# Varying a three-helix minibinder against a polyketide cyclase

The starting design is a 65-residue minibinder whose three helices all meet the target, a polyketide cyclase.

Target sequence: MKIYTEIEIQASDEQVWNLLTDFASFPRWNLFIRQINGSLIEGAQLTVYFQPPGKNIMTFRPTVITVEPNRKLRWLGHFLIPGLLTGEHSFIIETLASDLVRFIQQESFHGLLVPLLARRLNIDVRQGFEAMNQTLKTKAEHIYQSQFTIS

Starting binder: DDDESPFDLHRKVIRKAAKYDPDRARKFLAAVDRIEEEGEGFDELASNFYFFGKTFRELLRELDR

Predicted starting complex, target first:
Amino acid sequence: MKIYTEIEIQASDEQVWNLLTDFASFPRWNLFIRQINGSLIEGAQLTVYFQPPGKNIMTFRPTVITVEPNRKLRWLGHFLIPGLLTGEHSFIIETLASDLVRFIQQESFHGLLVPLLARRLNIDVRQGFEAMNQTLKTKAEHIYQSQFTIS
Amino acid sequence: DDDESPFDLHRKVIRKAAKYDPDRARKFLAAVDRIEEEGEGFDELASNFYFFGKTFRELLRELDR
């Protein structure tokens, strides 16, 4: 099962990447991923606290698979016993112009329970991604615009 | 019921999913038993068992019509 969202952000790929990877800032702006602890290093394990709209916070301990600065962050983790419910997530920044990107979130769910949970996952997780997309856009565009309103 | 163990709720959902892969379902049922008995290595995942317990209770009610 796959989930895909995208949003255009009027900012540079570096500005979006820096905000996406500034984990300490997430509690202040990110309406879906409330907190991340750990080092953004391929092979390292993170602790991610996320909250689908209207749900309790969940803890997720993914392994970082890919870190391509200004372009891609990918991780893989198990929500329960390995193989029962597994999620692979990608954040992708596509450069459209020097000050315009397409920010993409992709999720692939695998495991024995996916057929039973597919509808719930598709609704709750998609809503979470769209909430994060909008809050990331708002924050990144504020940072971008602040470059032009100086003295 | 509301007093049902999160581990029992997991077992019920895994049994409902067994038709998709019976061999994997049997291995996961054994793994749930081991986790419940030993409790090791899942402290940060413990909230996920309770979170999915609520979701699984709702799912089981839907599957029962």

The binder's first helix lies against the target's Leu112, Leu113 and Leu116, and its second covers the target loop around Ile81. The third runs from the target's strand at Met58 to the helix bearing Arg119 and Arg120.

All structures and changes in binding described here are computed, and none has been measured. Each variant is compared with the parent sequence, the best design up to that point.

## Histidine 10 to threonine, tyrosine 50 to glycine

The binder's His10, in the first helix, rests on the target's Leu80, while Tyr50, in the third, has no lasting contact. Predicted affinity rises sharply, and this variant becomes the parent sequence.

Thr10 only grazes the target's Leu84, but the Gly50 backbone hydrogen-bonds to the target's Asn56. The binder's Glu44 also trades the target's Arg61 for His78. Smaller side chains may allow a closer fit, though neither mutation can be credited alone.

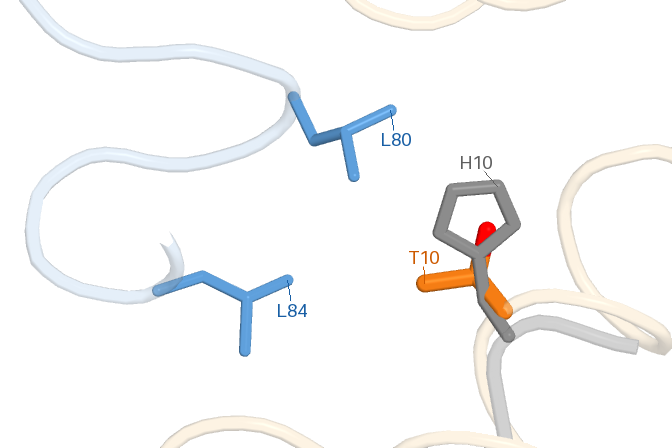
Histidine 10 to threonine beside Leu80 and Leu84, with the old side chain gray, the new one orange and target residues blue. In every panel, a dashed line is a polar contact in that particular model; the text follows the consensus of the predictions, so the two can differ.

## Phenylalanine 51 to asparagine, glutamate 62 to tryptophan

In the third helix, Phe51 lies against the target's Lys55 and Met58, and Glu62 forms salt bridges with its Arg119 and Arg120. The variant is predicted to bind much worse and has no reliable placement. Losing an aromatic ring and a complementary charge could both contribute.

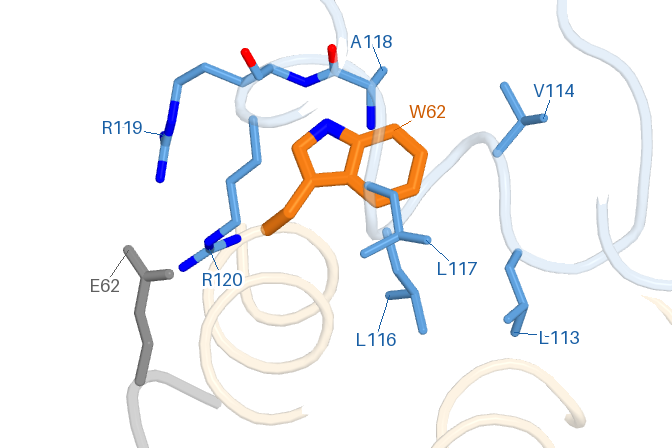
Glutamate 62 to tryptophan, overlaid on the parent's pose near target Arg119 and Arg120.

## Phenylalanine 28 to glutamine, glutamate 62 to arginine

Phe28, in the second helix, covers the target's Gly83, Leu84 and Leu112, while Glu62 pairs with the target's arginines. Predicted affinity falls.

Gln28 keeps those neighbors and hydrogen-bonds to the backbone of the target's Pro82. Arg62, however, puts a positive charge near the target's Arg120. Repulsion is a plausible cause, as is a polar amide among leucines.

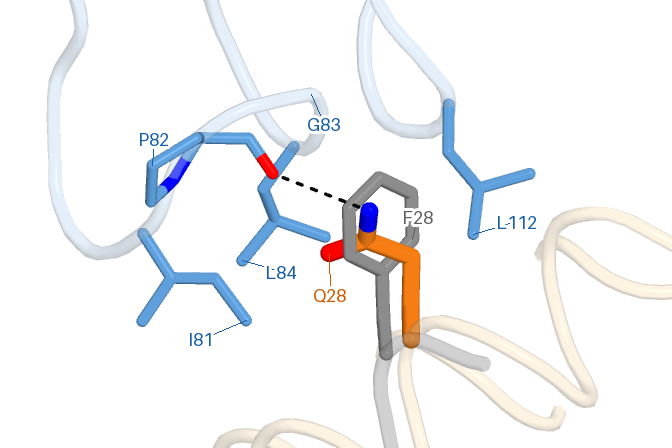
Phenylalanine 28 to glutamine among target Pro82, Gly83, Leu84 and Leu112.

## Lysine 16 to serine

Lys16, in the first helix, only brushes the target's Leu116. With serine, the binder is predicted to bind worse. The faint contact remains, so the interface offers no explanation. Serine's weaker tendency to form helices might matter.

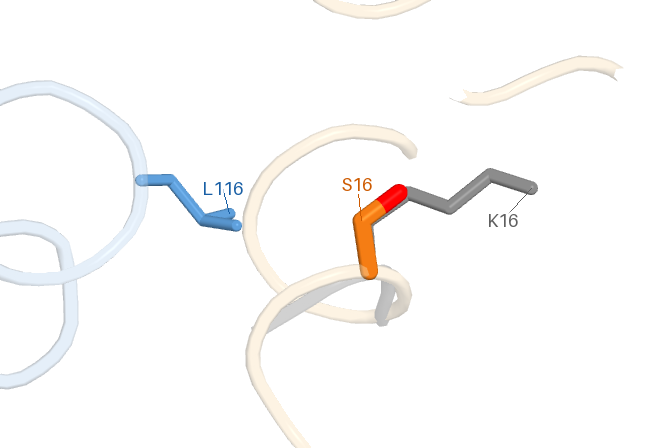
Lysine 16 to serine beside target Leu116.

## Threonine 55 to aspartate, glutamate 58 to glutamine

Both third-helix residues skim the target's Arg120, and Thr55 also skims its Leu117. The pair brings a steep fall in predicted affinity.

Asp55 hydrogen-bonds to the target's Asn56, and Gln58 makes no sustained contact. The binder's Phe51 loses the target's Lys55, and Phe52 loses Met58, suggesting that the new bond comes at the expense of aromatic packing.

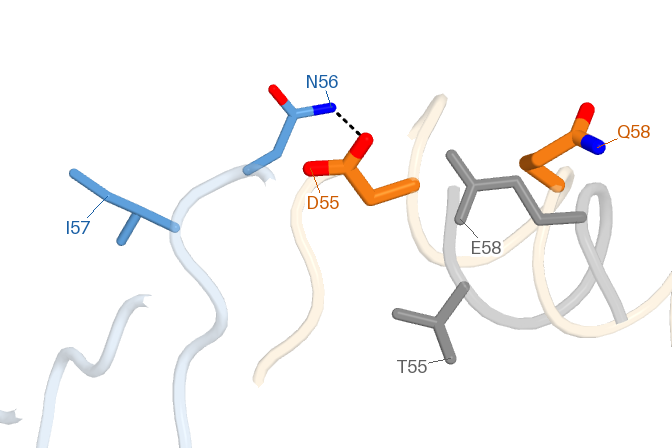
Threonine 55 to aspartate and glutamate 58 to glutamine near target Asn56 and Ile57, with the old binder overlaid on the new pose.

## Serine 47 to alanine, glycine 50 to isoleucine

Ser47, in the third helix, lightly meets the target's Thr59 and Arg61, and Gly50 makes its backbone bond to the target's Asn56. This combination is predicted to bind far worse.

Neither new residue holds a contact, and the binder's Glu44 lets go of the target's His78. Like the original tyrosine, isoleucine may be too bulky to let position 50 approach the target.

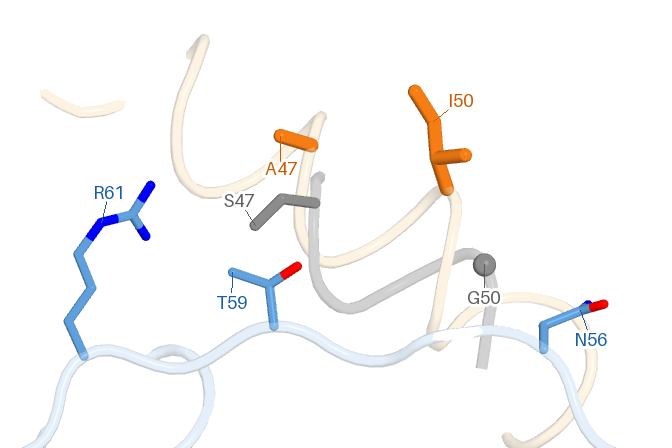
Serine 47 to alanine and glycine 50 to isoleucine near target Asn56, Thr59 and Arg61.

## Tyrosine 20 to phenylalanine, isoleucine 35 to tyrosine

The first helix's Tyr20 sits on the target's Pro115 and Leu116, and the second's Ile35 on its Ile81. Predicted affinity drops heavily, and the binder's position becomes uncertain. A ring at position 35 may crowd the target loop, but the lost hydroxyl at 20 could also matter.

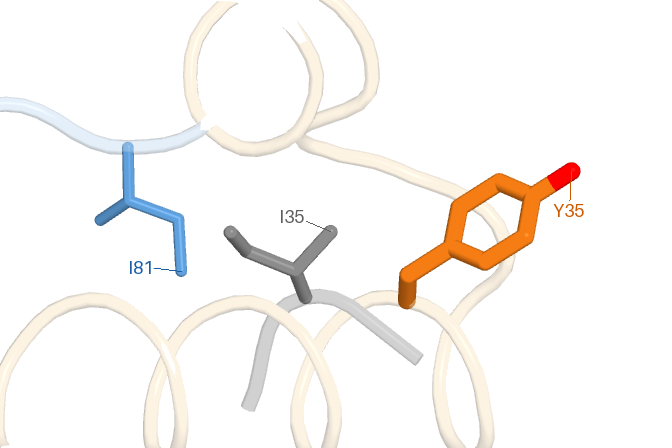
Isoleucine 35 to tyrosine, overlaid on the parent's pose beside target Ile81.

## Leucine 59 to isoleucine

Leu59, in the third helix, nestles against the target's Leu116 and Arg120. Predicted affinity is essentially unchanged, so leucine stays. Ile59 keeps the arginine contact and exchanges the target's Leu116 for Leu117, apparently an even trade between similar hydrophobic surfaces.

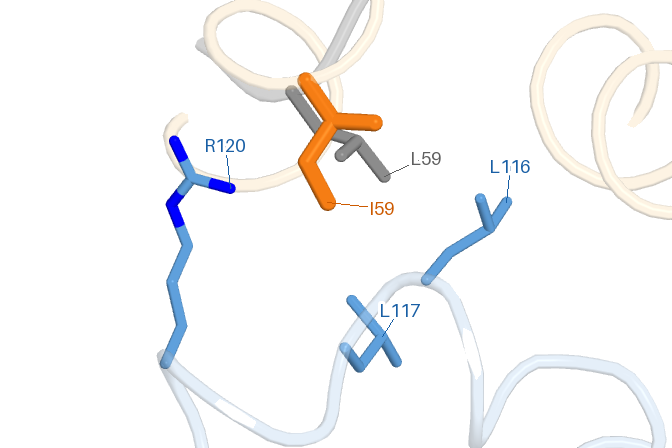
Leucine 59 to isoleucine beside target Leu116, Leu117 and Arg120.

## Tyrosine 20 to isoleucine, arginine 24 to tyrosine

Tyr20 covers the target's Pro115 and Leu116, while Arg24, in the second helix, hydrogen-bonds to the backbone of its Gly83. The variant is predicted to bind much worse, with no dependable docked structure. Tyrosine may be unable to reproduce arginine's bond, though the mutation at 20 shares the suspicion.

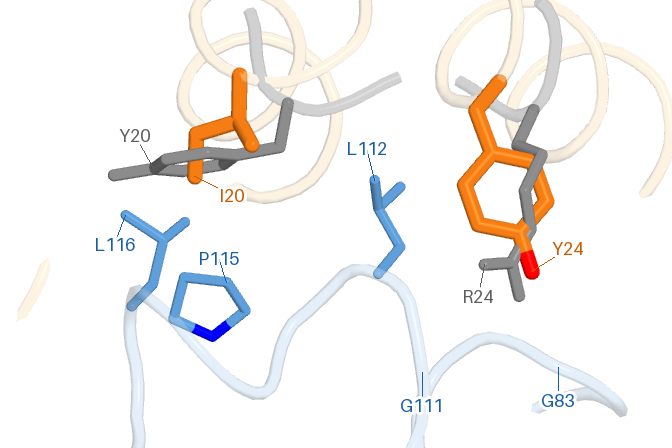
Tyrosine 20 to isoleucine and arginine 24 to tyrosine near target Gly83, Pro115 and Leu116.

## Phenylalanine 49 to methionine

Phe49, in the third helix, makes only glancing contact with the target's Leu80. The variant is predicted to bind about as well, and the parent sequence is kept. Met49 meets that leucine just as lightly, so a ring seems unnecessary here.

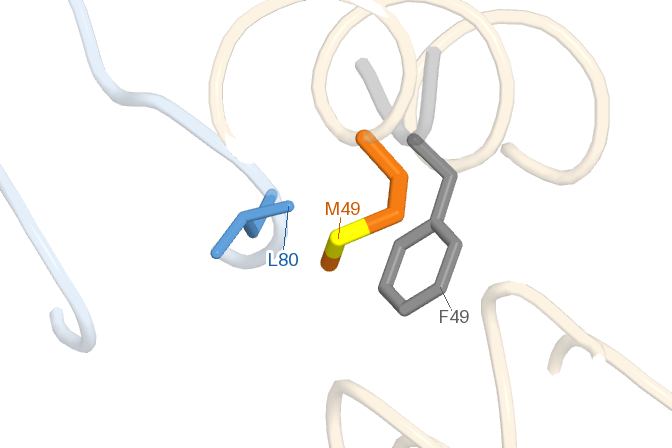
Phenylalanine 49 to methionine beside target Leu80.

## Isoleucine 14 to arginine, glutamate 62 to aspartate

Ile14, in the first helix, leans on the target's Leu84, and Glu62 reaches its Arg119 and Arg120. Predicted affinity falls a long way, and no convincing complex emerges. Arginine probably suits the hydrophobic patch poorly, while aspartate keeps the negative charge but has less reach.

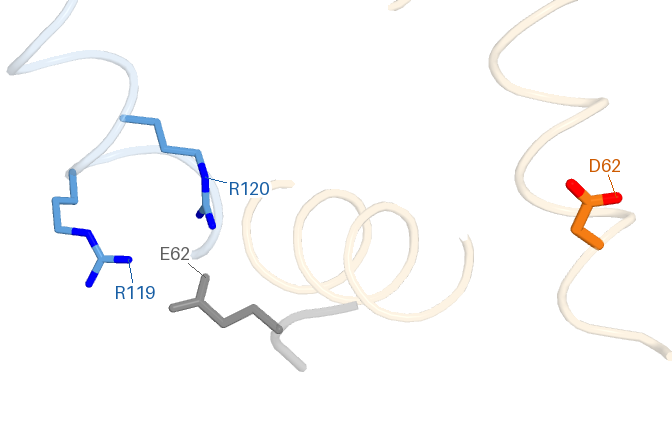
Glutamate 62 to aspartate, overlaid on the parent's pose near target Arg119 and Arg120.

## Phenylalanine 51 to tyrosine

Phe51 rests against the target's Lys55 and Met58. With tyrosine, the binder is predicted to bind better, and this becomes the parent sequence.

Tyr51 keeps both contacts, reaches the target's Pro52, and hydrogen-bonds to its Asp124. A backbone-to-backbone bond also forms with the target's Ile57. The likely advantage is that the ring preserves the packing while the added hydroxyl finds a carboxylate partner.

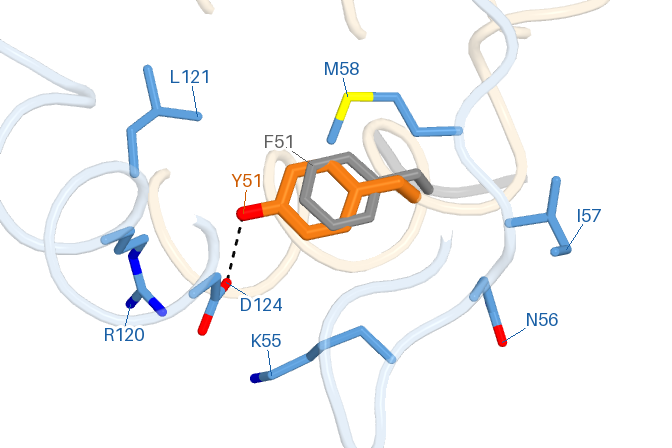
Phenylalanine 51 to tyrosine among target Lys55, Ile57, Met58 and Asp124.

## Phenylalanine 52 to alanine, glutamate 58 to glutamine

Phe52, in the third helix, sits among the target's Met58, Phe79, Leu80 and Leu85, whereas the binder's Glu58 just skirts the target's Arg120. Predicted affinity plunges.

Ala52 merely brushes the target's Thr59, Gln58 hydrogen-bonds to its Asn56, and the binder's Ala31, Val32 and Ile35 all lose the target's Ile81. Emptying the hydrophobic pocket probably shifts the binder, although Gln58 may contribute.

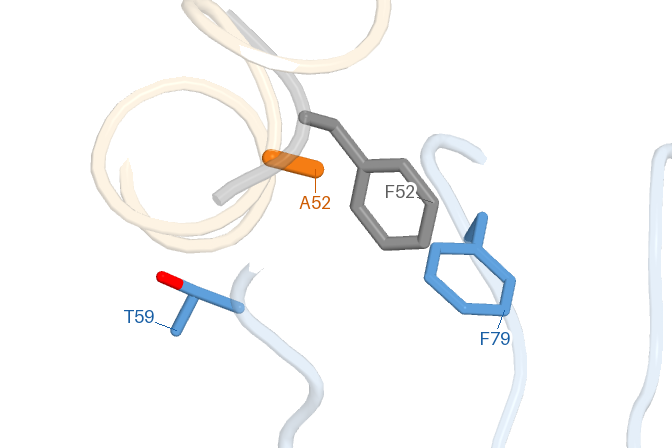
Phenylalanine 52 to alanine near target Thr59 and Phe79, with the old binder overlaid on the new pose.

## Serine 47 to alanine

Ser47 lies at the fringe of the target's Thr59 and Arg61. Predicted affinity holds roughly steady, and serine is retained. Ala47 still grazes the threonine, so the hydroxyl appears dispensable. This points to isoleucine 50 as the problem in the earlier pairing, though the parent sequence has since changed.

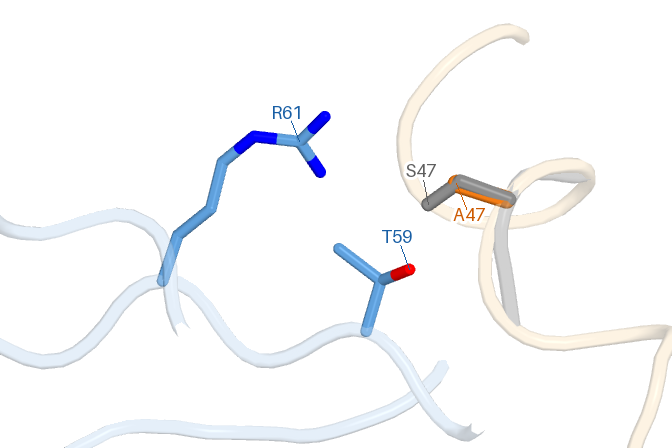
Serine 47 to alanine beside target Thr59 and Arg61.

## Arginine 24 to phenylalanine, glutamate 58 to leucine

Arg24 bonds to the backbone of the target's Gly83, and Glu58 sits at the edge of its Arg120. The variant is predicted to bind far worse and cannot be placed with confidence. Neither new side chain can hydrogen-bond, a possible cause that cannot be pinned on either position.

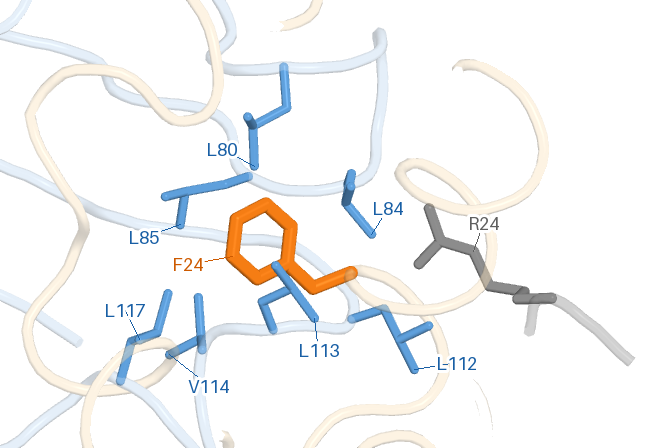
Arginine 24 to phenylalanine, overlaid on the parent's pose near target Leu84, Leu112 and Leu113.

## Asparagine 48 to glutamine

Asn48, in the third helix, hydrogen-bonds to the target backbone at Thr59 and Leu80. Predicted affinity hardly moves, so asparagine stays. Gln48 keeps both bonds and adds contact with the target's Met58 and Phe79, suggesting that the amide matters more than the side chain's length.

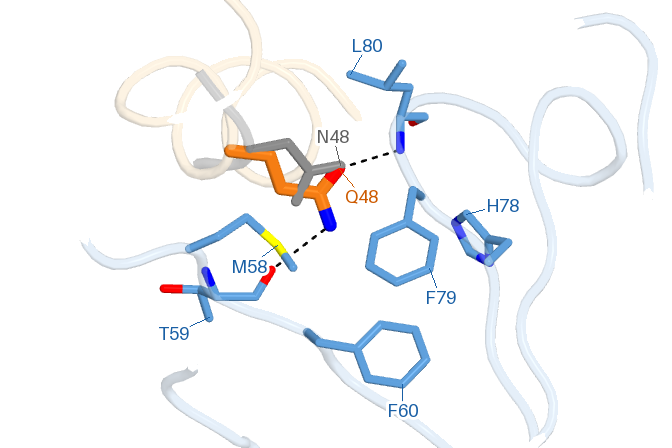
Asparagine 48 to glutamine among target Met58, Thr59, Phe79 and Leu80.

## What this target wants from a binder

The best design carries histidine 10 to threonine, tyrosine 50 to glycine and phenylalanine 51 to tyrosine. It is predicted to bind far better than the start, with a confidently modelled interface.

Final binder: DDDESPFDLTRKVIRKAAKYDPDRARKFLAAVDRIEEEGEGFDELASNFGYFGKTFRELLRELDR

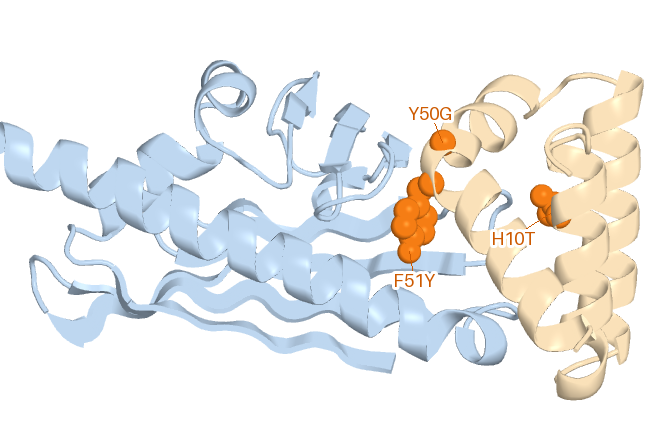
The final complex, with the target pale blue, the binder pale orange and the changed side chains as orange spheres.

The predictions favor hydrophobic cover for the target's loops and helix: the binder's Phe52 in the pocket by target Phe79, Ile14 and Phe28 on target Leu84, Ile35 on target Ile81, and Tyr20 on target Pro115 and Leu116. Around these, they favor a binder with tyrosine at 51 to reach the target's Asp124, glycine at 50, an amide at 48 and arginine at 24 to bond with the target backbone, and glutamate at 62 facing the target's Arg120. Only tyrosine 51 has a predicted gain of its own, and most other preferences are inferred from paired mutations.

Binder positions 47, 49 and 59 tolerate the conservative swaps tried. The predictions argue against bulk at 50, small side chains at 51 or 52, serine at 16, charge on the hydrophobic patch and positive charge beside the target's arginines. They also suggest that a new hydrogen bond is a poor trade for lost packing.